# Fitting a nanobody to an antitoxin domain

An exposed greasy patch among charged and polar groups poses a double problem: a binder has to displace water from the hydrocarbon without leaving the nearby polar groups unpaired. The site here is such a mixture, with phenylalanines, glutamates and arginines spread over helices and loops. It belongs to an antitoxin Xre/MbcA/ParS-like toxin-binding domain-containing protein from Marinobacteraceae.

Target sequence: MPDQTEPNNTGVPESGDVNFPGQQSLSELKSVVWSEALDLFEGNEKEAREWMSRNRPFLGNMAPEDMLDSHENIHRLRCFIQQIQRGVLP

The starting binder is a 120-residue nanobody: DVQLVESGGGLVQPGGSLRLSCAASGFTISDYRMGWFRQAPGKEREFIGSISSIGGSTFYAVSEKGRFTISRDNSKNTLYLQMNSLRPEDTAVYYCAAEDNNPRSDLDYWGQGTLVTVSS

The two are predicted to dock like this:
Amino acid sequence: MPDQTEPNNTGVPESGDVNFPGQQSLSELKSVVWSEALDLFEGNEKEAREWMSRNRPFLGNMAPEDMLDSHENIHRLRCFIQQIQRGVLP
Amino acid sequence: DVQLVESGGGLVQPGGSLRLSCAASGFTISDYRMGWFRQAPGKEREFIGSISSIGGSTFYAVSEKGRFTISRDNSKNTLYLQMNSLRPEDTAVYYCAAEDNNPRSDLDYWGQGTLVTVSS
């Protein structure tokens, strides 16, 4: 433990960040999704937000930002993002 | 000149099977996310599922679990929808579509549709 100035044990001020193995919170997954969307646009936040806000036929007419409501929808969205091709062929 | 042409629709009895084809010209389907949609009379167009360009992974609407299978044959530049255990509720015009592979684009390409009627 770094100093025990608070009852931080490991927690030593990791007090807000305890995660159990195999479990990610909805908040953590939302952050991952936004990072993945940002990567689609090479770091352009404005383009990523616009992409996340549009209803998309290939997502069943949902906007990606509306799929952040559950682990199931986030998983579907992450799979969708990971499948987006870059259009480059050898 | 991009074109998608669906075929294989027709009349089929409940419980039957049907395989739809979507022939693409003017582009290479393996470069695009391809999908199937349907529209029943008086209803909004409904997403059925899609297949990714890279890796060929499929992604289905939750409601179509287990009855429909999407595949493609890149050598024929053709997308397929295998439909099993058909029900009268599956009666619709079926469309194939290609999503532009540029995430900055919102231009999709759509076929003209093929009618599937499920009736006893």

All structures and binding effects here, however plausible, are computed rather than measured. Numbering runs sequentially along each chain, not by an antibody scheme. Residues belong to the binder unless marked as the target's. Each candidate is built from the working design, the best so far, and compared with it.

## Candidate 1

Q: D31 in CDR1 has no lasting contact, and S52 in CDR2 only grazes target Q83. Judge D31S+S52Y: does predicted binding drop?

A: No, it holds steady. Y52 rests against target Q83, while R33 loses its hydrogen bond to that glutamine, so gain and loss may cancel. Neither replacement is kept.

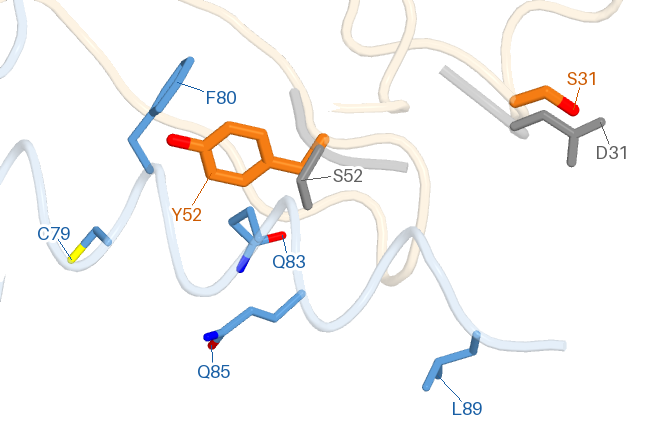
D31S+S52Y near target C79, F80 and Q83, with old side chains gray, new ones orange and target residues blue. Here and below, any dashes link polar atoms that lie close in one sampled model; the text counts only contacts that most of the models share.

## Candidate 2

Q: A97 in CDR3 sits against target F58. Is the A97V variant a stronger binder than the working design?

A: No, it is predicted to be weaker. No reliable bound arrangement emerges. The space beside the target ring probably suits a methyl group better than a branched side chain.

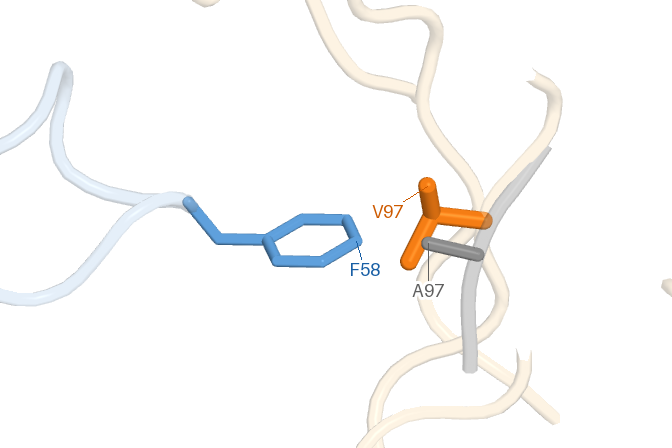
A97V beside target F58.

## Candidate 3

Q: R33 in CDR1 touches target F58, F80 and Q83, hydrogen-bonding to Q83 and the F80 backbone. S50 in CDR2 also meets target F58. Might R33S+S50Y make a weaker binder?

A: Yes, a weaker one is predicted, and its placement is uncertain. Losing arginine's reach or crowding the site with tyrosine could each be responsible.

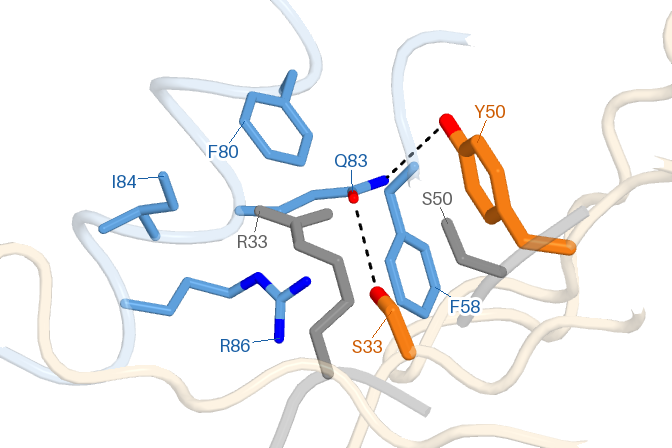
R33S+S50Y near target F58, F80 and Q83.

## Candidate 4

Q: D31 makes no stable contact, and N101 in CDR3 just brushes target G87. Is binding better after D31K+N101W, or not?

A: Not better: it is computed to be worse. With no dependable model of the complex, contacts cannot show whether the reversed charge or the bulky indole is at fault.

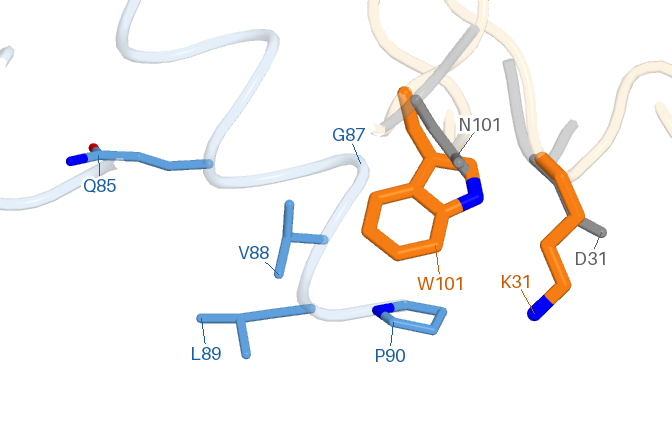
D31K+N101W near target G87, V88 and L89.

## Candidate 5

Q: Neither S53 in CDR2 nor D100 in CDR3 consistently touches the target. How is binding affected by S53A+D100P?

A: Positively, with a large predicted gain, and this becomes the working design. Neither new residue makes a lasting contact itself. Elsewhere, the Y60 backbone hydrogen-bonds to target R76, V62 leans on that arginine, and N101 bonds to the backbone of target I84, while R33 loses its bond to target Q83. Proline restricts backbone rotation and may hold CDR3 in a useful shape, but its share cannot be separated from alanine's.

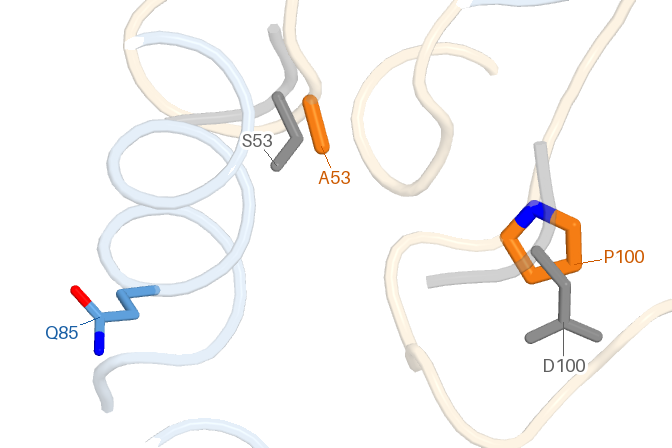
S53A+D100P with target Q85.

## Candidate 6

Q: The methyl group of A97 contacts target F58. Does A97W weaken or strengthen binding?

A: It weakens predicted binding sharply, leaving no convincing complex. Valine and tryptophan both fare worse than alanine, which suggests that this position has little spare room.

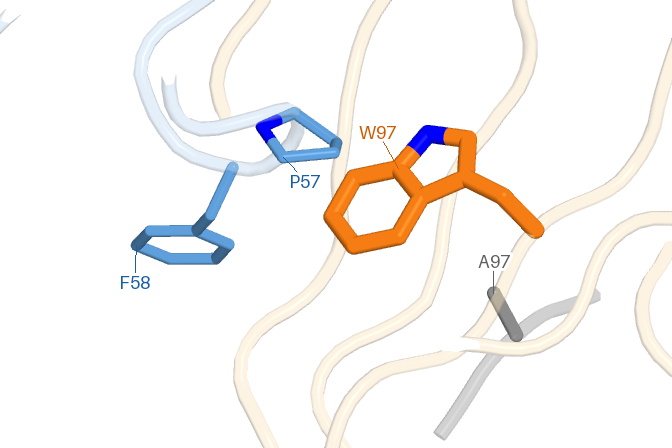
A97W beside target P57 and F58.

## Candidate 7

Q: F59 in CDR2 lies against target L59, R76 and F80. R104 in CDR3 touches target F41 and E47, forming salt bridges with target E42 and E47. Judge F59L+R104V: does binding drop?

A: Yes, it is predicted to drop. L59 on the binder keeps only target F80, and V104 only target F41. Reduced packing and the missing salt bridges may both contribute.

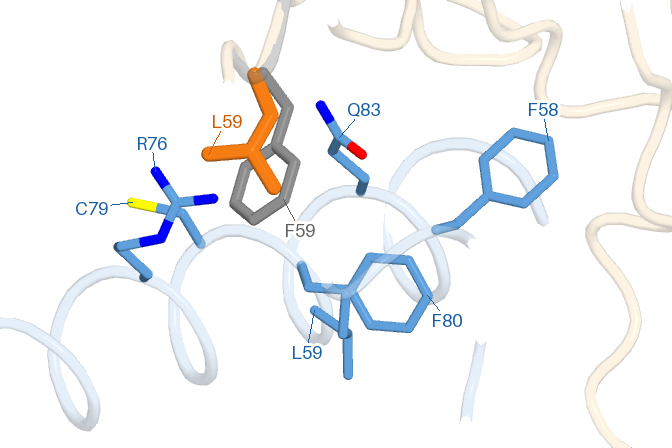
F59L among target L59, R76 and F80.

## Candidate 8

Q: In CDR2, S52 now rests on target Q83, and the T58 backbone hydrogen-bonds to it. Is S52T+T58S a stronger binder than the working design?

A: No, it is modelled as far weaker. T52 still meets target Q83 and R33 regains its bond there, but S58 disengages. F47 also leaves target G60, and F59 leaves target L59. Even these conservative replacements may shift how CDR2 sits.

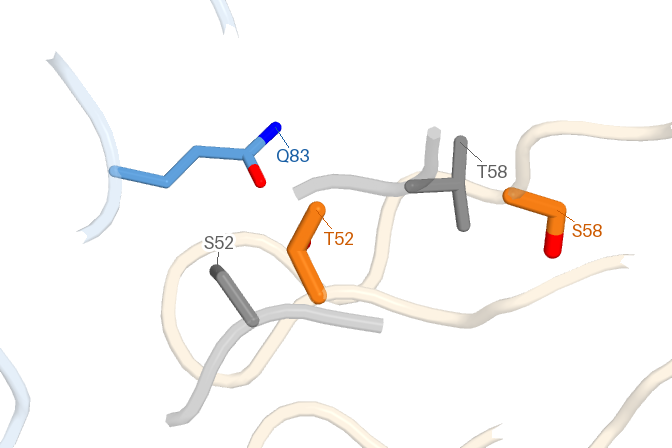
S52T+T58S around target Q83.

## Candidate 9

Q: S52 presents a small polar side chain to target Q83. Might S52I alone make a weaker binder?

A: Yes, weaker in the prediction. I52 keeps the contact, R33 bonds to target Q83 and I54 reaches target R86, but F59 loses target L59 and Y60 its bond to target R76. Tyrosine is tolerated here in candidate 1, so branching next to the backbone, shared by isoleucine and threonine, may matter more than size.

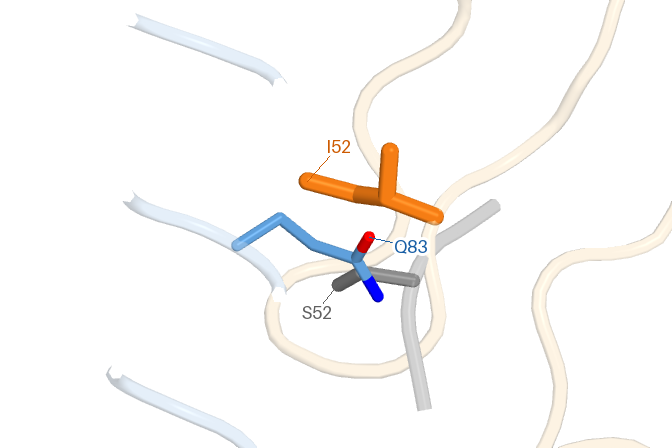
S52I beside target Q83.

## Candidate 10

Q: G35 in CDR1 skims target F58. N101 now touches target G87 and hydrogen-bonds to the backbones of target I84 and G87. Is binding better after G35K+N101F, or not?

A: Not better: it is predicted to be far worse, with no trustworthy placement. Lysine may force bulk and charge against the target ring, and a phenylalanine side chain cannot hydrogen-bond as asparagine does.

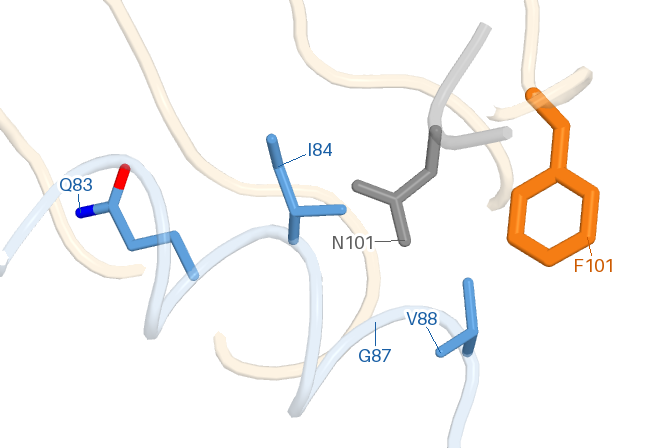
N101F near target I84 and G87, with the variant laid onto the earlier design's pose.

## Candidate 11

Q: A98 in CDR3 scarcely reaches target F58, while N101 bonds to the target backbone at I84 and G87. How is binding affected by A98F+N101L?

A: Negatively, with a large computed loss. The bound arrangement is unresolved. Crowding at position 98 and removal of the amide at 101 are both plausible causes.

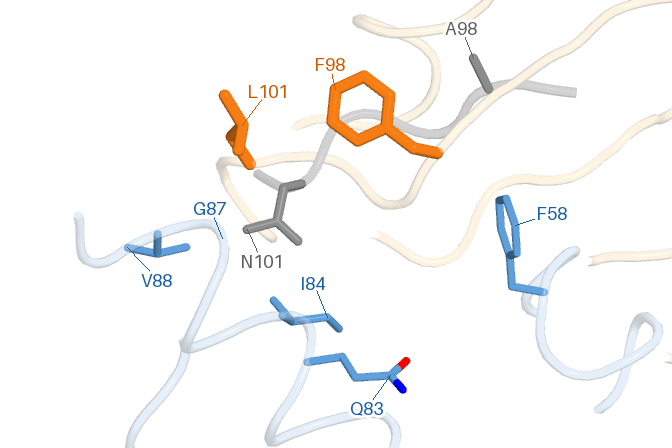
A98F+N101L near target F58, I84 and G87.

## Candidate 12

Q: R33 lies along target F58 and F80. R104 touches target F41 and pairs with target E42 and E47. Does R33E+R104Y weaken or strengthen binding?

A: It greatly weakens modelled binding. E33 retains only target F58, and Y104 touches target F41 and E47 without salt bridges. New contacts form with target F80, Q83 and R86, but F59 loses target L59, and Y60 and V62 lose target R76. The gains apparently cannot make up for removing both arginines.

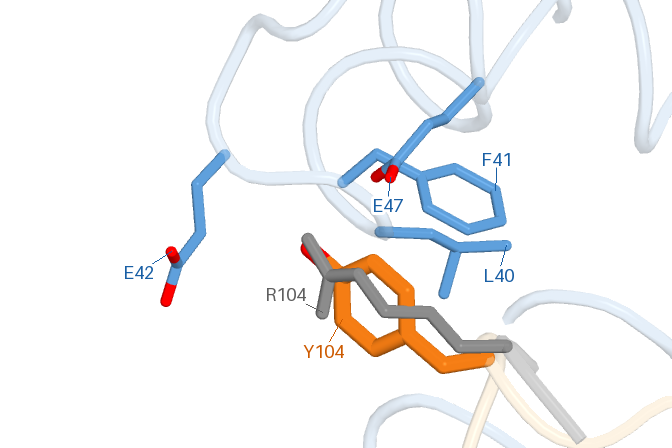
R104Y beside target F41, E42 and E47.

## Candidate 13

Q: R33 covers target F58 and F80, and S52 meets target Q83. Judge R33D+S52D: does binding drop?

A: Yes, the predicted drop is steep. D33 touches target F58 and Q83, while D52 hardly reaches that glutamine. I54 gains target R86 and E99 gains target F80, but F59 again loses target L59, and Y60 and V62 release target R76. Short carboxylates are costly to strip of water and probably suit this aromatic patch poorly.

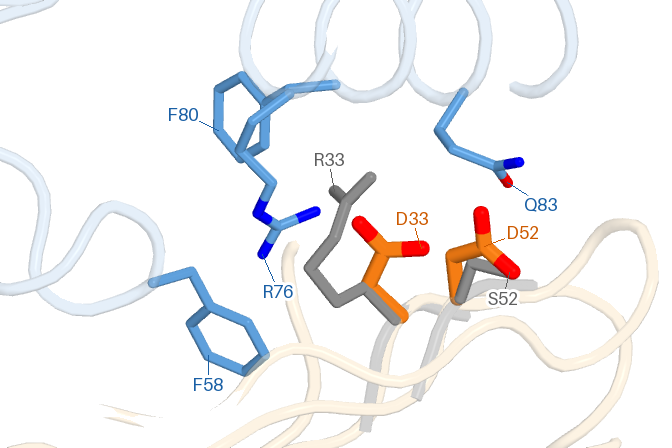
R33D+S52D near target F58, F80 and Q83, with the old binder laid onto the new pose.

## Candidate 14

Q: A98 makes only glancing contact with target F58. Is A98L a stronger binder than the working design?

A: No, it is expected to be far weaker, and no credible complex emerges. This replacement stands alone, so extra bulk at 98 seems sufficient to do harm, and could also account for candidate 11. A light contact need not mean empty space.

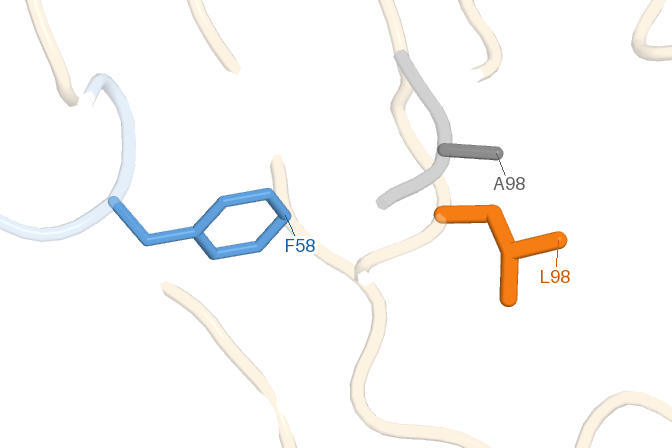
A98L beside target F58.

## Candidate 15

Q: P103 in CDR3 nestles against target F41 and I84. Might P103G make a weaker binder?

A: Yes, a much weaker one is predicted. G103 gains a backbone hydrogen bond to target W51 but gives up proline's packing. N101 loses its bond to target I84, and R104 its packing against target E47. Proline likely supplies both a nonpolar surface and stiffness that positions its neighbours.

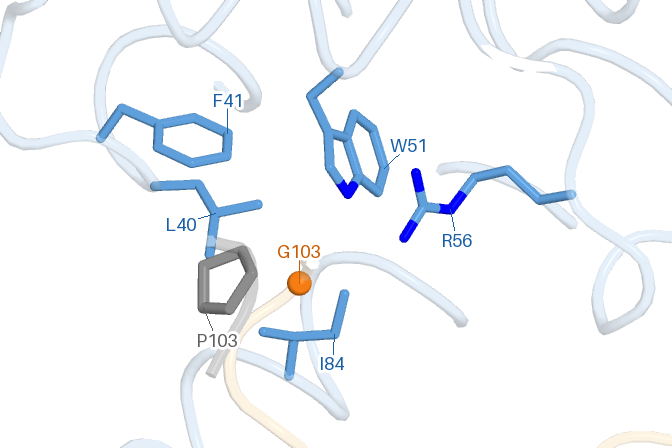
P103G among target F41, W51 and I84.

## Candidate 16

Q: R104 rests on target F41 and E47 and forms salt bridges with target E42 and E47. Is binding better after R104Y alone, or not?

A: Not better: predicted binding is worse. Y104 holds only target F41. N101 trades its bond to the backbone of target I84 for one to that of target Q83, F59 loses target L59, and V62 loses target R76. A neutral ring can pack here, but the glutamates probably favor arginine's charged tip.

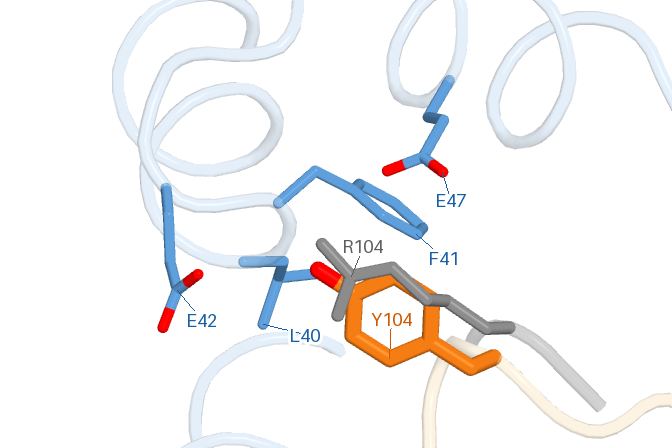
R104Y near target L40, F41, E42 and E47.

## Candidate 17

Q: D108 in CDR3 has no persistent contact with the target. How is binding affected by D108L?

A: Positively, in the prediction, and this becomes the working design. L108 settles against target P57 and F58, while framework residue W110 loses its contact with that proline. Exchanging a carboxylate for a hydrocarbon plausibly gives this nonpolar target loop better cover from water.

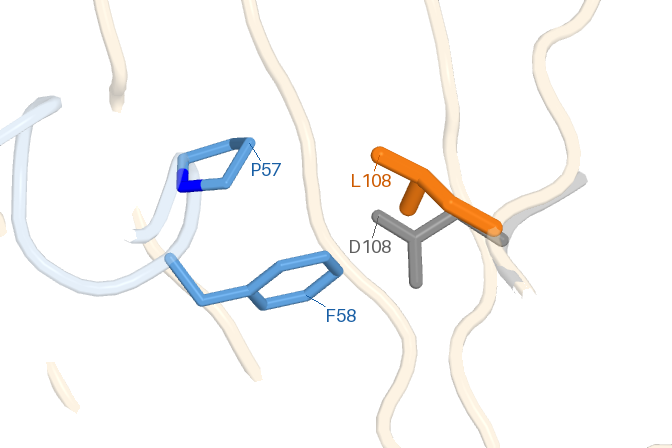
D108L beside target P57 and F58.

## Candidate 18

Q: G35, with no side chain, only brushes target F58. Does G35L weaken or strengthen binding?

A: It weakens computed binding severely, and the binder cannot be placed reliably. With both leucine and the earlier lysine variant faring badly, size is a likelier obstacle than charge.

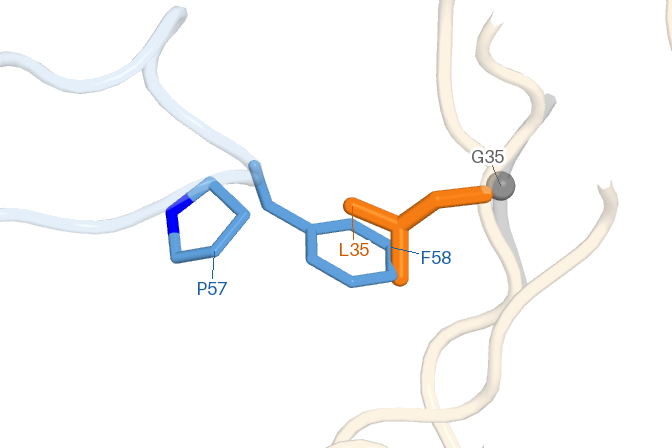
G35L near target P57 and F58, with the variant laid onto the earlier design's pose.

## Candidate 19

Q: S50 contacts target F58, while R104 engages target F41, E42 and E47. Judge S50R+R104K: does binding drop?

A: Yes, predicted binding drops. R50 touches target F58 and F80 and hydrogen-bonds to target Q83 and the F58 backbone, and I54 gains target R86. However, K104 keeps only target F41, F59 loses target L59 and F80, and Y60 loses its bond to target R76. R50 may displace F59, and lysine seems unable to reproduce arginine's salt bridges despite its charge.

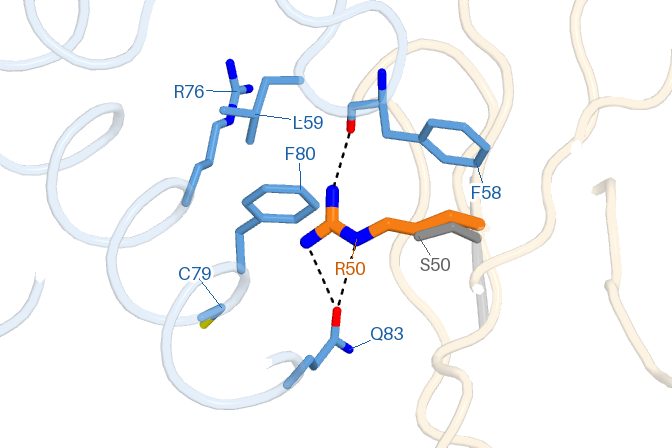
S50R among target F58, F80 and Q83.

## The final design and what the target wants

The best design overall is candidate 17, which carries S53A+D100P+D108L. It is predicted to bind far better than the start, and its interface is modelled with confidence.

Final sequence: DVQLVESGGGLVQPGGSLRLSCAASGFTISDYRMGWFRQAPGKEREFIGSISAIGGSTFYAVSEKGRFTISRDNSKNTLYLQMNSLRPEDTAVYYCAAEPNNPRSDLLYWGQGTLVTVSS

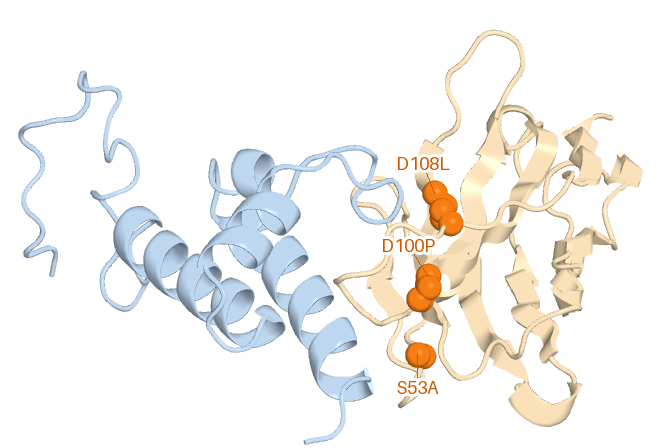
The whole final complex, with the target pale blue, the binder pale orange and the side chains that differ from the start as orange spheres.

The predictions favor a close-fitting cradle around target P57 and F58, built from framework residues F37 and F47 and a nonpolar side chain at 108. Within it, G35, A97 and A98 are best left small. The long side chain of R33 and the ring of F59 cover target F80, although their replacements appear only in pairs, as do those of S50.

Along CDR3, the predictions favor proline at 103 against target F41 and I84, and arginine at 104 for target E42 and E47. N101 bonds to the target backbone and D106 pairs with target R54, so polar side chains look appropriate there, though neither is tested alone. A53 and P100 are favored together, apparently acting indirectly.

The changes to avoid, by these predictions, are added bulk at 35, 97 or 98, branching next to the backbone at 52, acidic residues at 33, glycine at 103 and loss of arginine at 104.